The surface this nanobody covers on its target, a helix-turn-helix DNA binding domain protein, consists of a long loop carrying both acidic and nonpolar side chains, together with one face of a nearby helix. All structures and binding effects described here are computed, and none has been measured in a laboratory.

Target sequence: MSERNKAMYLSRGQVAERLGVQQGALSNYKLPEPDAIIGPLNADGTVPRGTTRGWLPETIDEWHARRPGHGGRPRKHTS

Starting nanobody: QVQLQESGGGLVQAGGSLRLSCAASGNTYSIRYMGWYRQAPGKEREFVAAIMSGGNTYYADSVKGRFTISRDNAKNTVYLQMNSLKPEDTAVYYCASSFGKYWGQGTQVTVSS

Predicted structure:
Amino acid sequence: MSERNKAMYLSRGQVAERLGVQQGALSNYKLPEPDAIIGPLNADGTVPRGTTRGWLPETIDEWHARRPGHGGRPRKHTS
Amino acid sequence: QVQLQESGGGLVQAGGSLRLSCAASGNTYSIRYMGWYRQAPGKEREFVAAIMSGGNTYYADSVKGRFTISRDNAKNTVYLQMNSLKPEDTAVYYCASSFGKYWGQGTQVTVSS
């Protein structure tokens, strides 16, 4: 039987919170590909419009560290 | 930026099995979606299977229960285990990443009756 998945995905709002910005400001960011989506893909393998997306925290942290002028740690107590 | 290389294609009898591999190289740090598509002669390319970095998998109805997609994130490699193959599975199989942004050259799978 499948292993229980304990991963926590950040919503778009939780990504904004993690980065210390308002969610509206995320429209100025090119966020990385999501690690998960809620619901099925279209028959052609594309993501349906309006699909809820989730990101692992490390996906966001790694992406943020690579951004020009925004590198460094996104959370103060992690390294 | 990203190069995809398929392998594992070949000729197999109906009812047989093959395992395809797709290795990604280059600037792979942003790849979260990897999938397989196929195209038979004279037909449009069709979706076969996909896997997200979070582990969720997706299958076309025509292959569900027969094909299994998996990935090894450390190797940036995705696999397609194809069981119970049928002549209608004959096609060139393409690996794709980033929702169709990057494509491999394809590997031929031929299923004889």

Residues are numbered sequentially along each chain, without an antibody numbering scheme. All mutations are in the binder, and each mutant is made from, and compared with, the best design so far, called the working design.

## Mutant 1

What does M52L do in CDR2? It leaves predicted stability about the same, and the working design stays. Methionine lies against target P34, D35 and A36, while leucine trades P34 for I37. Either nonpolar side chain seems able to cover this stretch of loop.

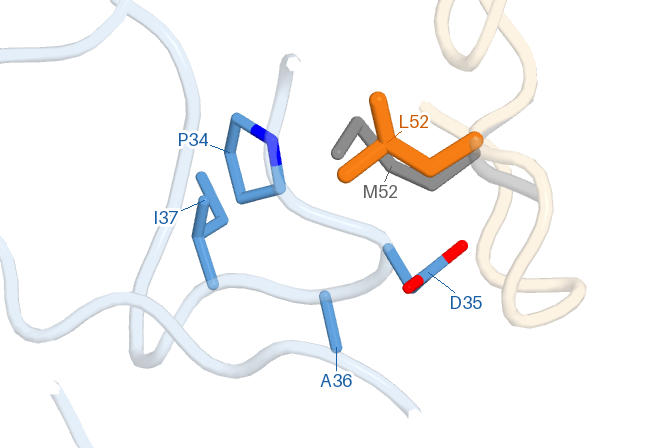
M52L beside target P34, D35, A36 and I37, with the old side chain gray, the new one orange and target residues blue. The close-ups each come from a single predicted structure, whose polar contacts are dashed; the text counts only contacts that most of the models share.

## Mutant 2

How do N27D and S30R in CDR1 fare with S53Y in CDR2? The mutant outperforms in silico and becomes the working design. Binder position 27 has no lasting contact either way, and position 30 only grazes target E33. S53 hydrogen-bonds to target D35, whereas tyrosine rests against both D35 and L56. The broader packing may help, although the three mutations share the credit.

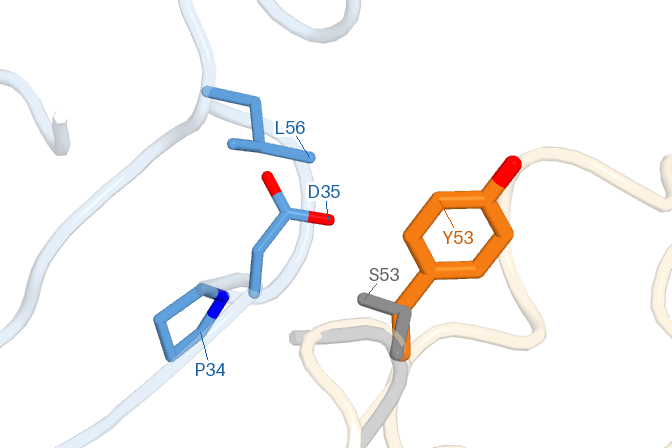
S53Y with target P34, D35 and L56.

## Mutant 3

What follows from Y53R? It is predicted to destabilize the complex and is dropped. Arginine only brushes target D35, L56 and E58, forming no salt bridge despite the nearby acids. The tyrosine ring's packing appears more useful here than positive charge.

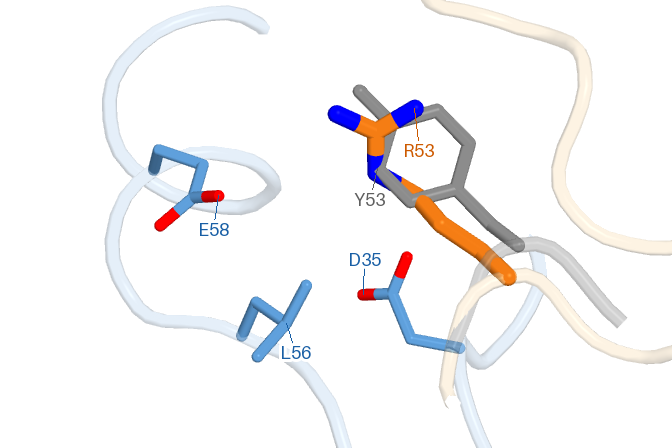
Y53R with target D35, L56 and E58.

## Mutant 4

What is the effect of S98A in CDR3? It is predicted to stabilize the complex greatly and is carried forward. Serine hydrogen-bonds to target E33, which alanine hardly reaches. However, binder Y29 gains packing against target P32 and T59 and a backbone hydrogen bond with E33. Removing the hydroxyl may let CDR1 settle more closely.

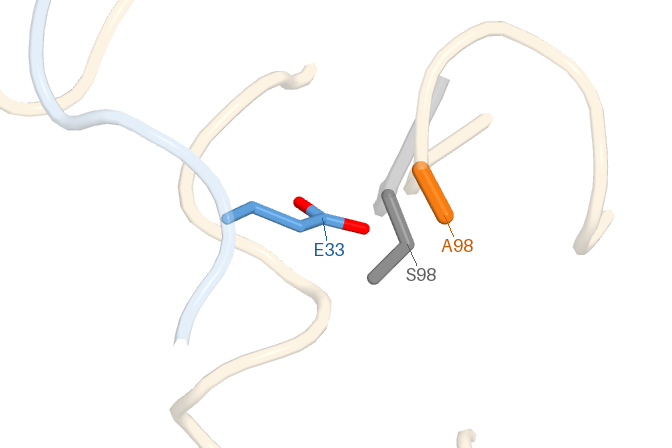
S98A with target E33.

## Mutant 5

What happens with A50V and M52E in CDR2? The mutant underperforms badly in silico and is discarded. A50 lightly touches target L41 and M52 lies against D35 and A36, but the mutant has no reliable modelled pose. Glutamate could repel D35, or valine could crowd the interface.

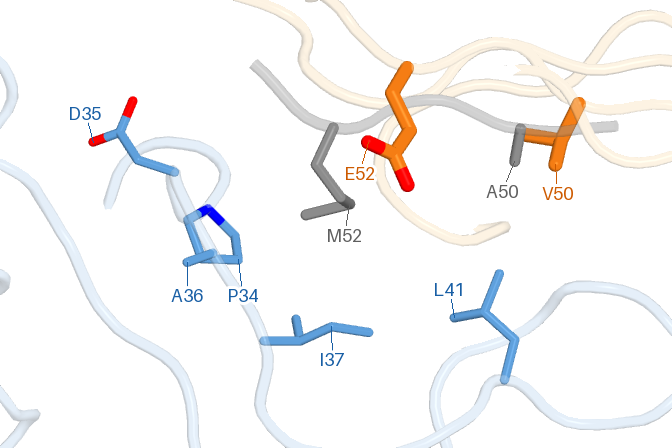
M52E and A50V with target P34, D35, A36, I37 and L41.

## Mutant 6

How does Y53Q compare? It is predicted to destabilize the complex severely, so tyrosine stays. Glutamine still lies against target D35 but loses L56. A flexible, polar amide is probably a poor substitute for a ring beside that leucine.

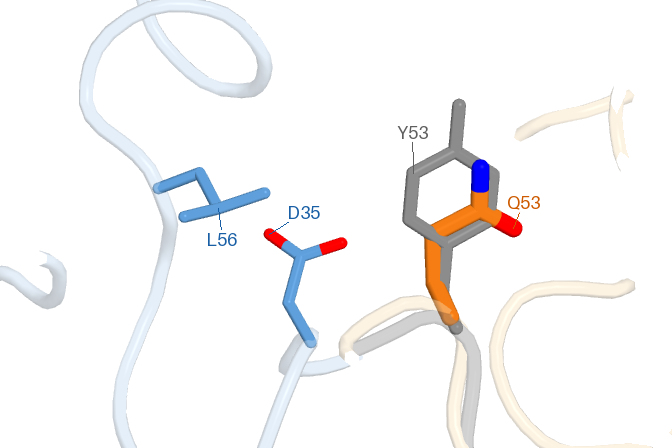
Y53Q with target D35 and L56.

## Mutant 7

What comes of I31N in CDR1 with A98G in CDR3? The pair outperforms in silico and joins the working design. Both positions only skim target E33, before and after. Elsewhere, binder R32 gains a hydrogen bond to target T59, F47 meets L41, and F99 meets E33. Smaller side chains may let their neighbors fit better, but neither mutation is tested alone.

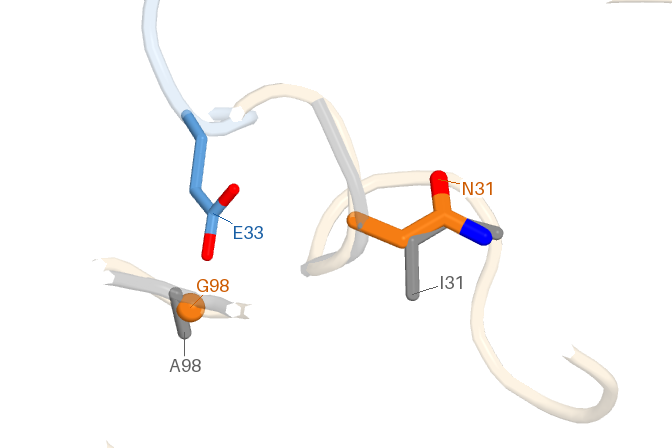
I31N and A98G with target E33.

## Mutant 8

How does the complex respond to N31I, G98S and G100R? Together they are predicted to destabilize it greatly, and none is kept. Binder position 31 still grazes target E33, and R100 makes faint contact with D44 and T46 where glycine had no steady partner. S98 regains its hydrogen bond to E33, while binder Y29 loses P32, T59 and its backbone bond with E33. This mirrors mutant 4, casting suspicion on the serine.

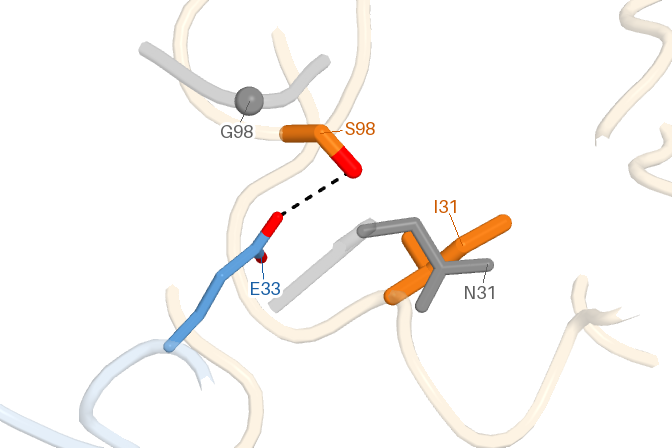
G98S and N31I with target E33.

## Mutant 9

What do Y29F and N31L in CDR1 do alongside G54V in CDR2? The mutant underperforms by a wide margin in silico and is set aside. F29 retains tyrosine's packing and adds target E62 and R66, but loses the hydrogen bond to the W63 backbone. L31, like asparagine, scarcely meets E33. V54 contacts target Y9 and D35 but lacks glycine's backbone bond with D35. Either lost bond could matter.

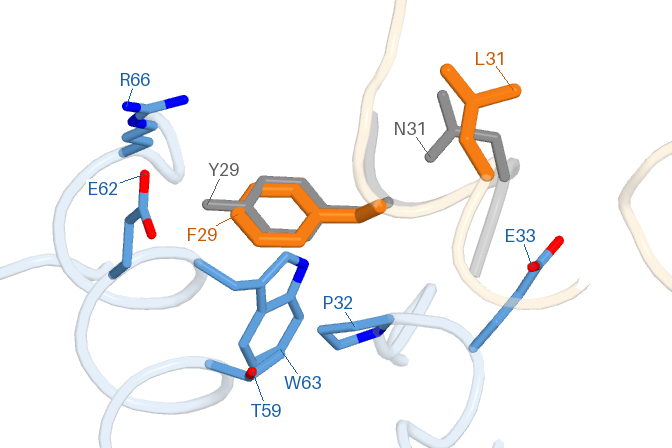
Y29F and N31L with target P32, E33, T59, E62, W63 and R66.

## Mutant 10

What about R30T with Y58S in CDR2? A large destabilization is predicted, and the working design stands. Binder R30 lies against target K30 despite their like charges and hydrogen-bonds to the L31 backbone, whereas threonine only brushes E33. S58 keeps target L41 and bonds to the N42 backbone, but loses tyrosine's contact with I37. Binder Y29 also loses both hydrogen bonds. The shorter side chains seem to loosen both ends of the interface.

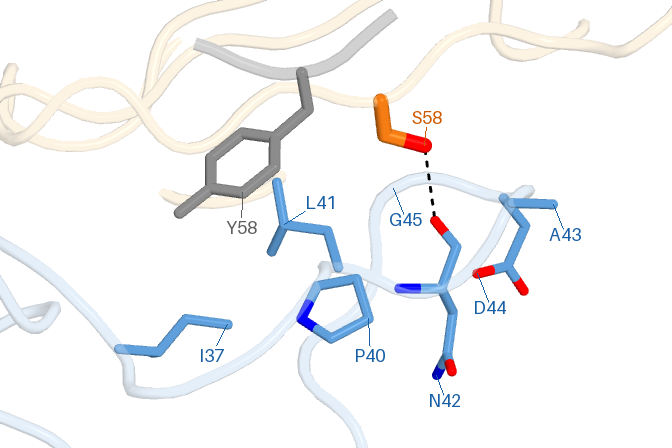
Y58S with target I37, P40, L41, N42, A43, D44 and G45.

## Mutant 11

Where do R30I, Y53R and Y58G lead? The combination underperforms in silico and is not retained. The pose shifts, with I30 leaving target K30 and L31 to graze R66, and G58 giving up packing on I37 and L41. R53 now forms a salt bridge with target D35, rests on L56 and hydrogen-bonds to T59. Those gains apparently fail to offset the losses, which include both hydrogen bonds from binder Y29.

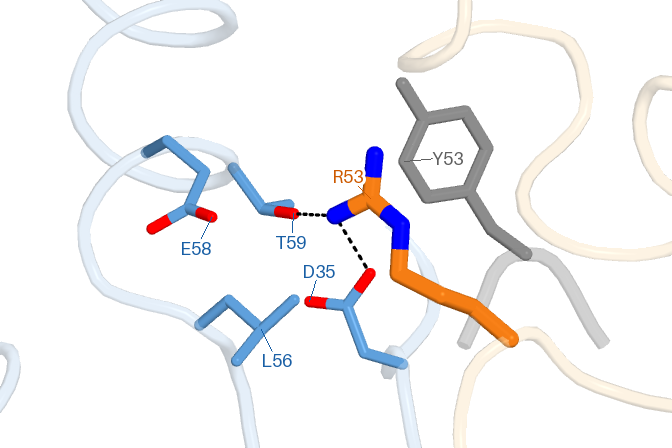
Y53R with target D35, L56, E58 and T59.

## Mutant 12

What results from pairing R32S in CDR1 with Y53R? The pair is predicted to destabilize the complex sharply and is dropped. S32 keeps arginine's contacts with target E33 and bonds to the P34 backbone, but loses the D35 salt bridge and T59 hydrogen bond. R53 forms its own salt bridge with D35 while losing L56. Relocating the charge does not seem to replace what R32 and Y53 provide.

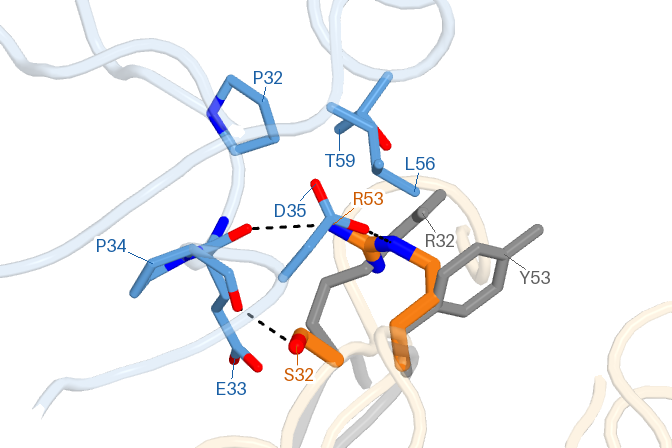
R32S and Y53R with target P32, E33, P34, D35, L56 and T59.

## Mutant 13

How does M52V fare? It underperforms heavily in silico, so methionine remains. No dependable pose emerges to replace methionine's packing on target D35 and A36. Since leucine is tolerated in mutant 1, valine may be too short or branch too near the backbone.

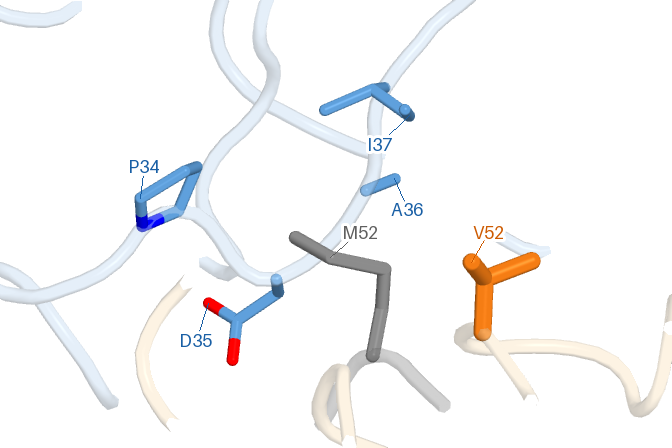
M52V with target P34, D35, A36 and I37.

## Mutant 14

What happens when Y33F in CDR1 accompanies Y58S? Severe destabilization is predicted, and neither is adopted. The model finds no convincing pose. Phenylalanine lacks the hydroxyl for Y33's hydrogen bond to the target G45 backbone, and serine lacks the ring covering I37 and L41. Their separate costs are unknown.

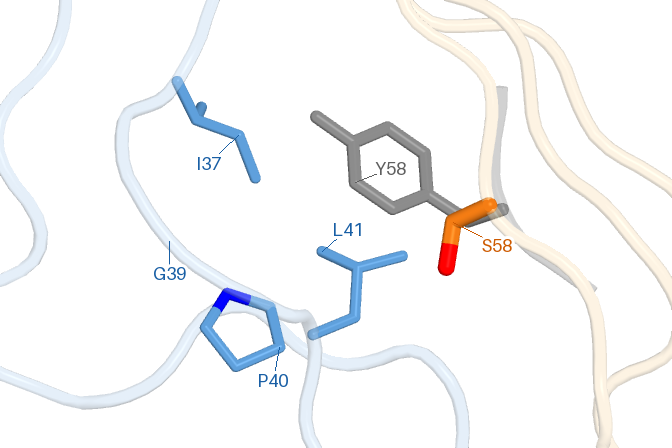
Y58S with target I37, G39, P40 and L41.

## Mutant 15

What do R30E, Y33R and Y53K do together? They underperform drastically in silico, leaving the working design unchanged. The original residues contact target K30 and L31, G45, and D35 and L56, respectively. Although the new charges might seem to complement the target, no trustworthy pose emerges, so contacts cannot identify the cause.

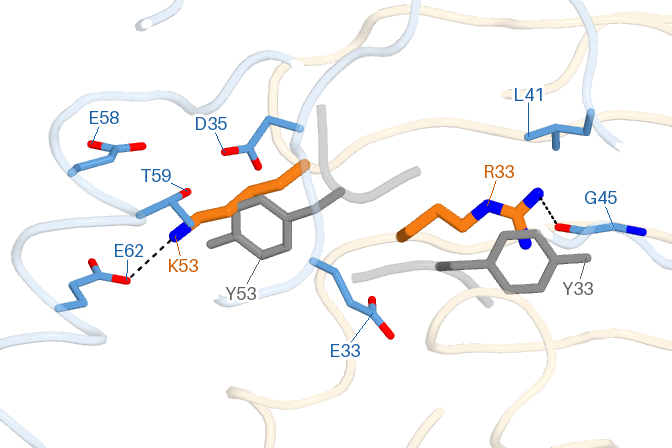
Y53K and Y33R with target E33, D35, L41, G45, E58, T59 and E62.

## Mutant 16

What is the outcome of Y29L? It is predicted to destabilize the complex greatly and is discarded. Tyrosine covers target P32, T59 and W63 and hydrogen-bonds to the E33 and W63 backbones. Leucine instead lies against E62, W63 and R66 with neither bond, and binder R30 loses its hold on target K30 and L31. The tyrosine probably positions this part of CDR1.

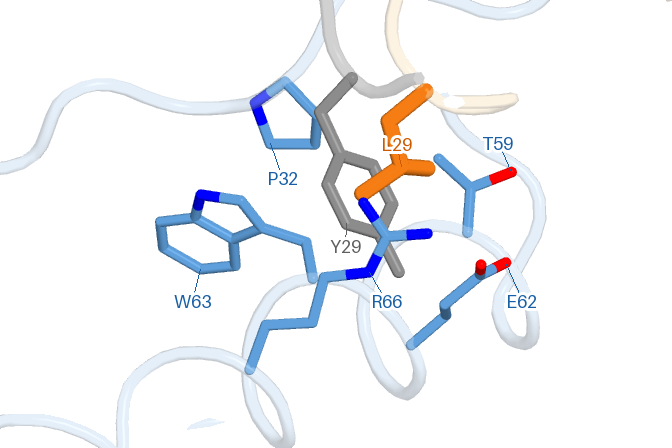
Y29L with target P32, T59, E62, W63 and R66.

## What the predictions favor

The best design is mutant 7, which carries N27D, S30R, I31N, S53Y and S98G and far outperforms the starting nanobody in silico, with a confidently modelled interface.

Final nanobody: QVQLQESGGGLVQAGGSLRLSCAASGDTYRNRYMGWYRQAPGKEREFVAAIMYGGNTYYADSVKGRFTISRDNAKNTVYLQMNSLKPEDTAVYYCASGFGKYWGQGTQVTVSS

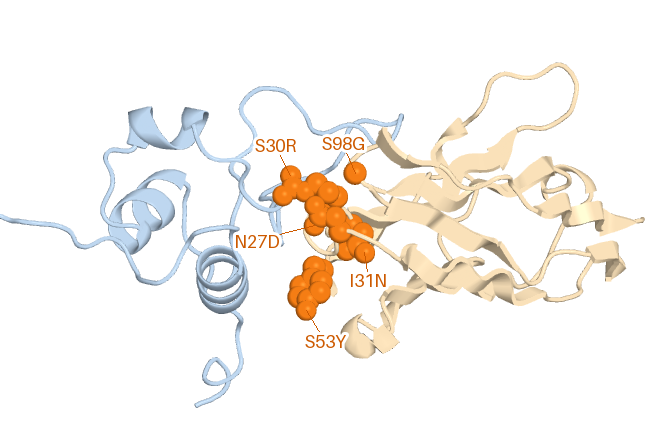
The final complex, with the target pale blue, the binder pale orange and side chains that differ from the start as orange spheres.

The predictions favor tyrosine at binder position 29, spanning target P32, T59 and W63, and at 53, covering D35 and L56. Position 52 suits methionine or leucine against D35 and A36, and 98 suits alanine or glycine beside E33.

Other preferences rest on combined mutations and are less certain: binder R30 at target L31, R32 at D35 and T59, Y33 at G45, G54 at the D35 backbone, and Y58 over I37 and L41. Binder F47 and F99 add aromatic packing but are never varied.

The predictions argue against leucine at 29, valine at 52, glutamine or arginine at 53, and serine at 98. On this partly acidic surface, they favor well-fitted rings and hydrogen bonds to the target backbone over simply adding opposite charges.